# A minibinder against a Mucorales NYN domain-containing protein

Target sequence: MKADDRAQNIGNYQTRFERFVKGLKMDGFEVFGYARKSPHKLSSEALKKNLQNMITCLRHRSLVEAVYVSPNSLAKSPIVSRDMSNTDEELVQMELDNCAGSTQTLLAYLSSTEKKVCLIIVDYAALSTKSADVLALVNFDYRKGFPHRSI

Starting binder, 79 residues: MRELFIIPLNGTPPPIDADLLKRVFRLGSNNVEEFLEAFRRLRREDGEEELSEAEERLVRSVARFALEFAPDYFRERFA

Co-folded model of the target and the binder:
Amino acid sequence: MKADDRAQNIGNYQTRFERFVKGLKMDGFEVFGYARKSPHKLSSEALKKNLQNMITCLRHRSLVEAVYVSPNSLAKSPIVSRDMSNTDEELVQMELDNCAGSTQTLLAYLSSTEKKVCLIIVDYAALSTKSADVLALVNFDYRKGFPHRSI
Amino acid sequence: MRELFIIPLNGTPPPIDADLLKRVFRLGSNNVEEFLEAFRRLRREDGEEELSEAEERLVRSVARFALEFAPDYFRERFA
């Protein structure tokens, strides 16, 4: 049968993705999402709605249950410097479903965990547009810590 | 020993040597190790420094995702 291969690939895509993520979990990976909101002028209520939608969309497109969120940062800003102030308190006050914390919470977890980690993002702009930041994140060893990170 | 995999749902390449990644994808590879060896070879031919451990881990994660999950998707994007 020569059905529309693109339509079949879309259906097969989700099933293959779920199988791939389940395979990673069986290999001992923890799987989290990461979402980033660019600087904005939104009210607190609008921001909460926006962030919740980003988390929900990421969860629907993947098998992640928990998502780390940077609510107000540039794609080009150094990852280690994101969310350094009271961002985690602000996220908790928003009562977001399935939010695991800020960028700083993610970095702290990566520093302490001995498990393999898979980070699911929409695209690299959601994480960083700067190669040095991506490489610094990948180079991170929990026993060595991140360069220039402070808490 | 810890691995950090980054999976971009939209299949975008990382902000690292994107042109070289495209060239290696066009050559085709049967597995992650062939992809890495081709990446190293072409980088060496271009006169670039050898990959760092971090760069190898990033390229490995891109290759694993592309080859194991979405081989046709990435070939169409980079061919």

The binder's first strand pairs with the target strand running from V117 to I121. The following binder loop passes target R61, D123 and Y124. The binder's third helix reaches from target L135 and V138 to an aromatic patch at target F17 and F20.

All structures and binding outcomes here are computed, and none is measured. Each variant makes swaps in the baseline, the best binder so far, and is compared with it.

## The central loop and the aromatic patch

Does F5Y/L9N/T12E hurt or help binding to the target?

Prediction: It helps. Binder L9 lies against target F17, R61 and I120, whereas N9 keeps the F17 contact and hydrogen-bonds to target R61 and Y13. A small amide may suit this partly polar pocket. Binder Y5 keeps the old ring's contacts with target L24, F29 and C118. Binder E12 retains threonine's hydrogen bond to the target Y124 backbone and now also rests against that residue, despite the like charge of target D123 nearby. No swap can be credited alone, and all three enter the baseline.

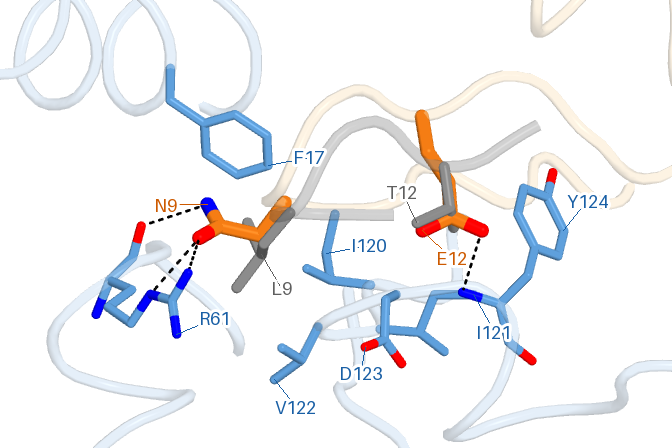
L9N and T12E near target F17, R61, D123 and Y124, with old side chains gray, new ones orange and target residues blue. The close-ups each come from a single predicted structure, whose polar contacts are dashed; the text follows the consensus of the predictions, so the two can differ.

Assume E68W/F69L/D72E is introduced. Is binding expected to drop?

Prediction: Yes, it drops. Binder F69 touches target Y13, R16, F17 and F20, but L69 reaches only R16. Binder E72 loses the salt bridge that D72 makes with target R16, and W68 simply takes over glutamate's contact with target F20. Lost aromatic packing and lost charge pairing are both plausible causes. The baseline stays.

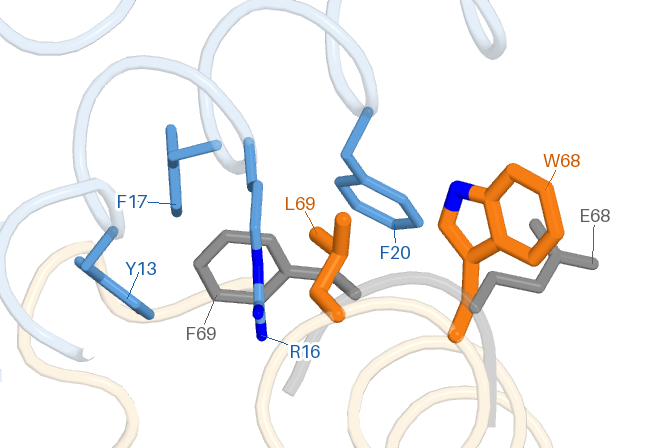
F69L and E68W beside target Y13, R16, F17 and F20.

## The paired strand

Does L4Y/I7L/P14L favor binding or disfavor it?

Prediction: It strongly disfavors it. In the baseline, binder L4 sits among target L110, V117, L137 and V138. Binder I7 meets target F17, F20, C118 and I120, and P14 rests on target Y124. The variant has no reliable bound arrangement, so its contacts cannot be read. Tyrosine may crowd the first site, and leucine may fit the strand less well than β-branched isoleucine. None of these swaps is kept.

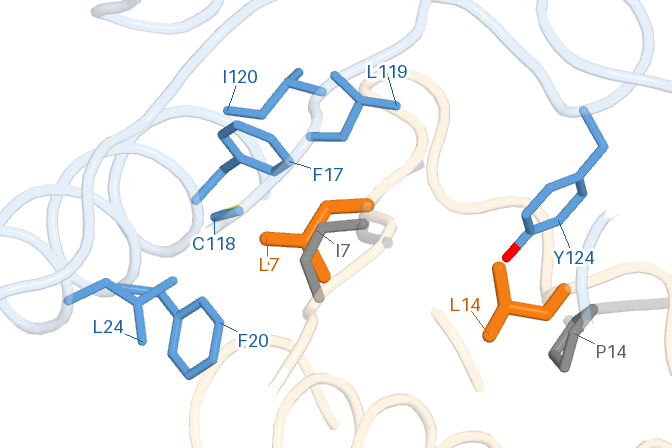
I7L and P14L with target F17, F20, C118, I120 and Y124.

Is R2K/Y5F/E12P a good idea or a bad idea for binding?

Prediction: A bad idea, as modelled binding drops sharply. Binder K2 loses arginine's backbone pairing with target K115. Binder P12, which has no backbone NH, loses the hydrogen bond to target Y124 and only grazes it. Binder F5 makes the same contacts as Y5, which suggests that the damage lies in the loops flanking the strand. The baseline is unchanged.

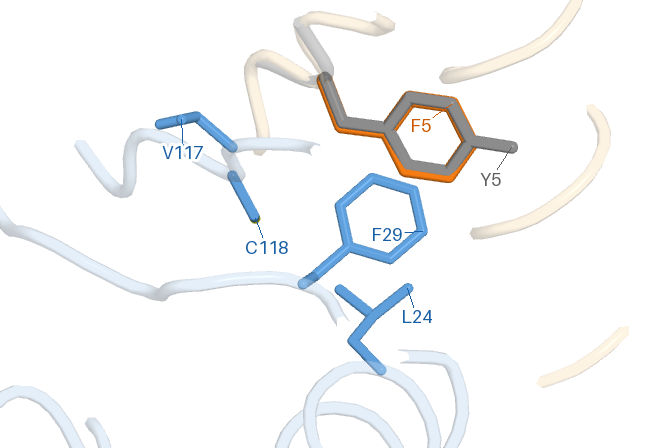
Y5F beside target L24, F29, V117 and C118.

Is the L4A/I7M/E12S variant going to bind the target worse?

Prediction: Yes, far worse. Binder A4 hardly reaches the hydrophobic cluster around target V117 that leucine occupies. Binder M7 keeps the strand pairing but loses target I120, and S12 gives up the hydrogen bond to target Y124. Poorer filling along the strand is a likely contributor, and the variant is set aside.

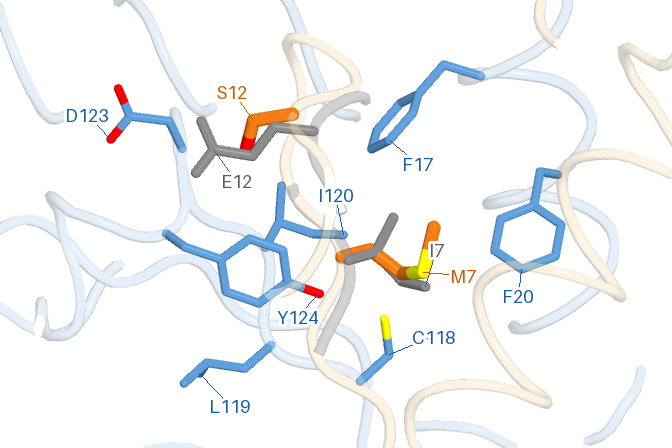
I7M and E12S with target F17, F20, I120, D123 and Y124.

Does E3N/I6Y/L58Q raise, lower or preserve binding?

Prediction: It lowers it greatly. Binder N3 keeps glutamate's contacts with target K116 and V117. Binder Y6 trades isoleucine's contact with target I121 for V134, while helix residue Q58 loses leucine's hold on that same valine. A bulky ring and a polar amide may fit this hydrophobic surface poorly. Binder M1 and R2 also lose backbone hydrogen bonds. The baseline stands.

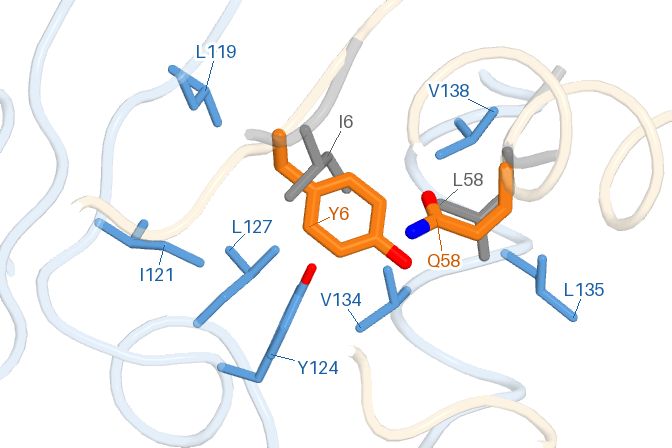
I6Y and L58Q among target I121, Y124, L127, V134 and V138.

## The two ends of the strand

Does N9V/E12R/P14T hurt or help binding?

Prediction: It hurts badly. The variant cannot be placed on the target with confidence, so any explanation is tentative. Valine cannot reproduce the side-chain hydrogen bonding of binder N9 to target R61, and threonine removes the rigid proline beside target Y124. Binder R12 might seem a better neighbor for acidic target D123, but it does not rescue this combination, which is dropped.

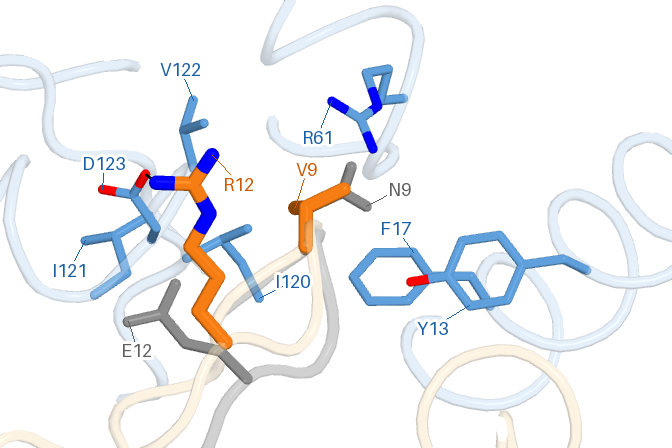
N9V and E12R near target Y13, F17, R61 and D123.

Suppose M1I/R2E/P14D is introduced. Is binding expected to drop?

Prediction: Yes, steeply. Binder I1 still touches target L110 but loses methionine's backbone hydrogen bond to it. Binder E2 keeps target K115 and K116, and D14 keeps target Y124, although binder I6 loses that tyrosine. These modest changes do not explain so large a fall. Added negative charge or a looser loop may matter. The baseline stays.

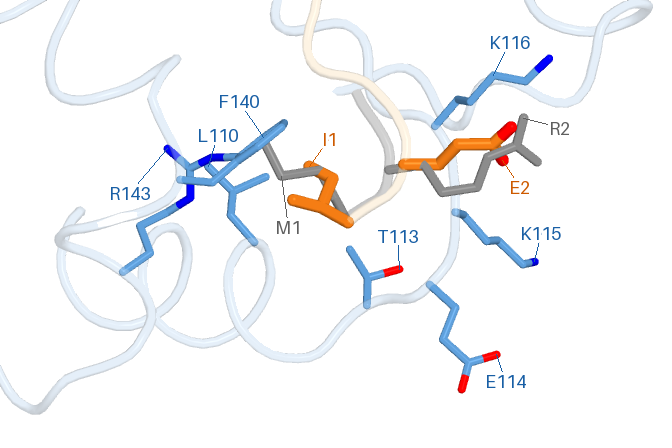
M1I and R2E beside target L110, T113, K115 and K116.

Does P8W/E12P/P14D favor binding or disfavor it?

Prediction: It heavily disfavors it. Binder P8, E12 and P14 all lie against target Y124 in the baseline, and no dependable complex emerges once they are replaced. Adding a large ring while relocating prolines probably reshapes the segment that cradles this tyrosine. Nothing is carried forward.

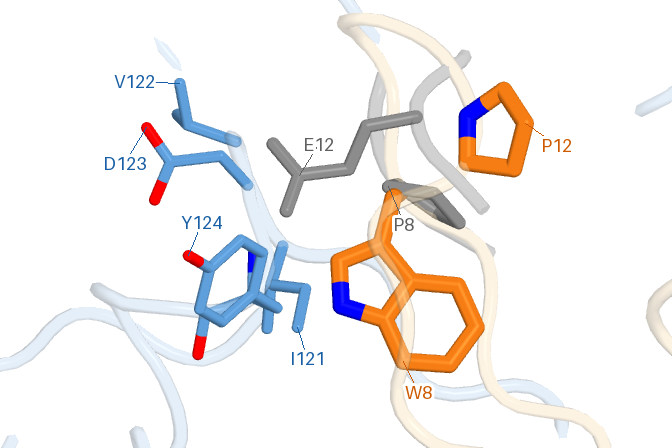
P8W and E12P with target I121, V122, D123 and Y124.

Is N9L/E12D/L58F a good idea or a bad idea for binding?

Prediction: A bad idea, since computed binding falls. Binder L9 regains nonpolar contact with target I120 but gives up the hydrogen bonds to target R61. The shorter binder D12 only brushes target Y124, suggesting that negative charge alone cannot stand in for glutamate. Binder F58 reaches target V138 as well as V134, yet the added packing does not make this a new baseline.

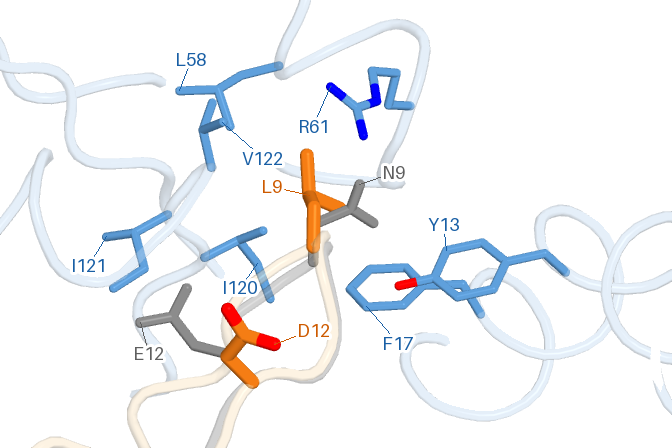
N9L and E12D, shown with target Y13, F17, R61, I120 and V122.

Will the M1L/P13D/F69W variant bind the target worse?

Prediction: Yes, worse. Binder L1 gains target F140 but loses the backbone hydrogen bond to target L110. Binder D13, like proline, scarcely meets target Y124. Binder W69 keeps target R16, F17 and F20 but loses Y13, so a larger ring does not appear to cover the patch better. The cause is not isolated, and the baseline holds.

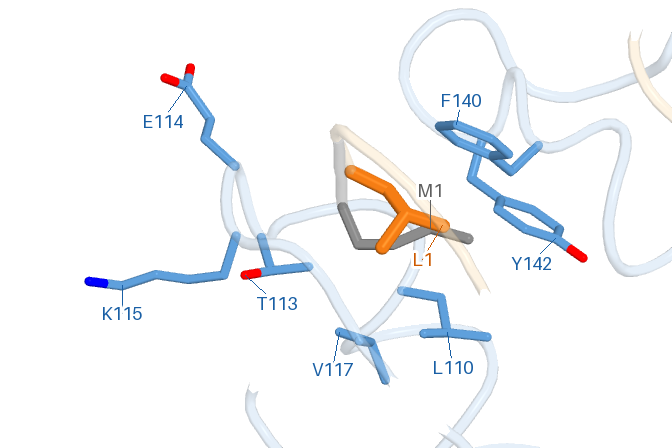
M1L among target L110, T113, V117 and F140.

Does L4N/N10Y/E12A raise, lower or preserve binding?

Prediction: It lowers it severely, leaving no trustworthy bound structure. Binder N4 would put an amide into leucine's hydrophobic site by target V117 and L137. Binder Y10 adds bulk where asparagine pairs with the target V122 backbone, and A12 has little reach toward target Y124. Any of these could contribute, and none is kept.

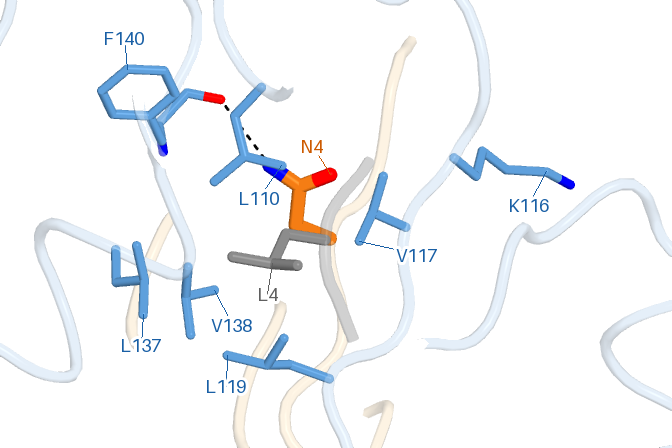
L4N among target L110, V117, L137 and V138.

Does N9L/E12I/A54E hurt or help binding?

Prediction: It hurts greatly. Binder L9 again exchanges hydrogen bonds to target R61 for nonpolar contact, and I12 loses the bond to target Y124. Binder E54 adds target L135 to alanine's contact with target N139, bringing a charge near a hydrophobic side chain. The loop changes echo the earlier L9 variant, but the contacts do not clearly explain the larger loss. The baseline remains.

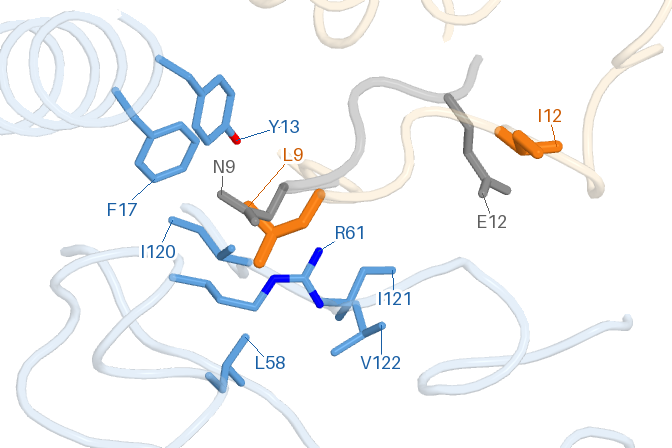
N9L and E12I, shown with target F17, R61, I120, I121 and V122.

## The helices and the surface around target F20

Assume N9W/F65T/F69R is introduced. Is binding expected to drop?

Prediction: Yes, it drops. Binder W9 lies against target Y13, F17 and R61 and gains a hydrogen bond to target Q14, while losing the one to the R61 side chain. Binder T65 loses phenylalanine's contact with target F17. Binder R69 hydrogen-bonds to target Y13 but no longer touches the like-charged target R16. The new bonds may not repay the removal of both helix rings, and the variant is discarded.

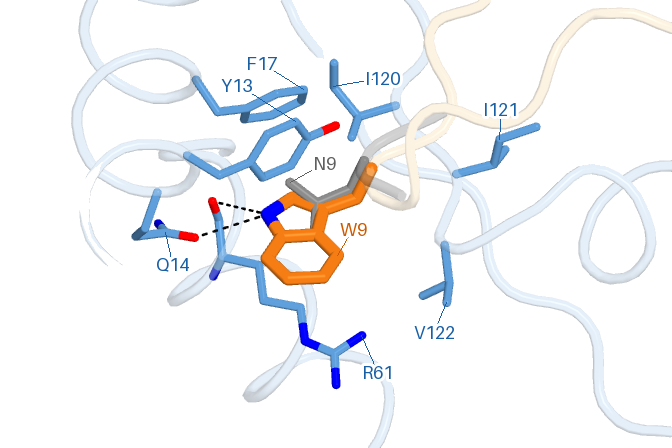
N9W beside target Y13, Q14, F17 and R61.

Does P13M/R43K/E68S favor binding or disfavor it?

Prediction: It favors it. Binder M13 only skims target Y124, as proline does, and neither R43 nor K43 in the second helix makes lasting contact with the target. Binder S68 keeps glutamate's contact with target F20. The contacts do not explain the gain. All three swaps join the baseline.

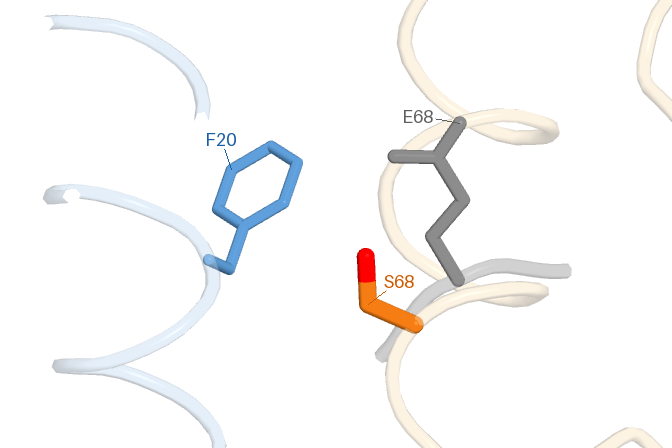
E68S beside target F20.

Is F39Y/S68E/F74Y a good idea or a bad idea for binding?

Prediction: A good idea, as modelled affinity rises. Binder position 39 stays off the interface, while Y74 comes into faint contact with target A7. Binder position 68 returns to glutamate, still against target F20. Opposite swaps there both accompany gains, so the choice between serine and glutamate may matter little. The new tyrosines could act through the binder's own fold, but the contacts leave this open. This variant becomes the baseline.

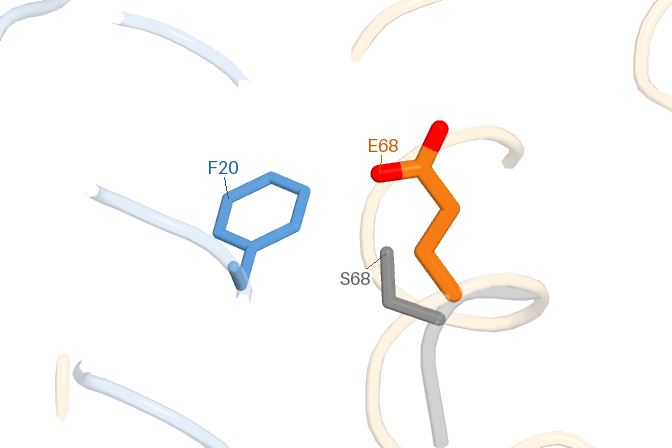
S68E beside target F20.

## The whole interface

The best design carries F5Y/L9N/T12E/P13M/F39Y/R43K/F74Y and is predicted to bind far better than the start.

Final sequence: MRELYIIPNNGEMPPIDADLLKRVFRLGSNNVEEFLEAYRRLKREDGEEELSEAEERLVRSVARFALEFAPDYYRERFA

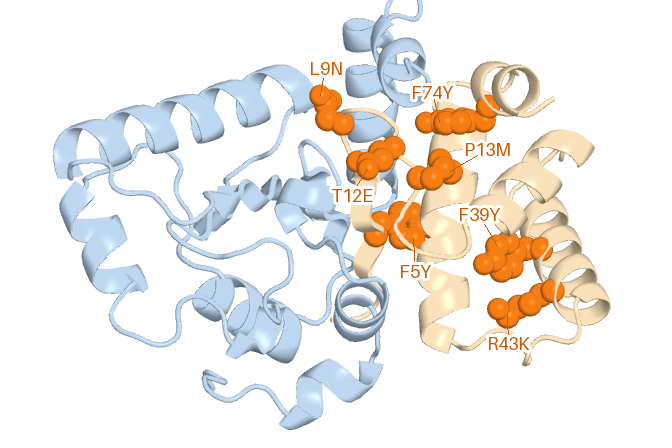
The final complex, with the target pale blue, the binder pale orange and side chains that differ from the start as orange spheres.

Because the swaps come in groups, the preference at any one position is an inference. The predictions favor a paired binder strand with aliphatic L4, I6 and I7, and an aromatic ring at position 5 against target L24 and F29. Beyond it, they favor a small polar N9 near target R61, with binder P8, E12 and P14 surrounding target Y124.

On the binder's third helix, they favor leucine at 58 against target V134 and phenylalanines at 65 and 69 over the aromatic patch. Binder positions 13, 39, 43, 68 and 74 accept at least some change.

The predictions argue against shrinking, enlarging or adding polarity to the strand's aliphatic side chains, and against replacing binder P8, P14, F65 or F69. They also disfavor hydrophobic replacements for binder N9, swaps that lose the hydrogen bond from E12 to target Y124, and changes that loosen the backbone pairing at the binder's N-terminus.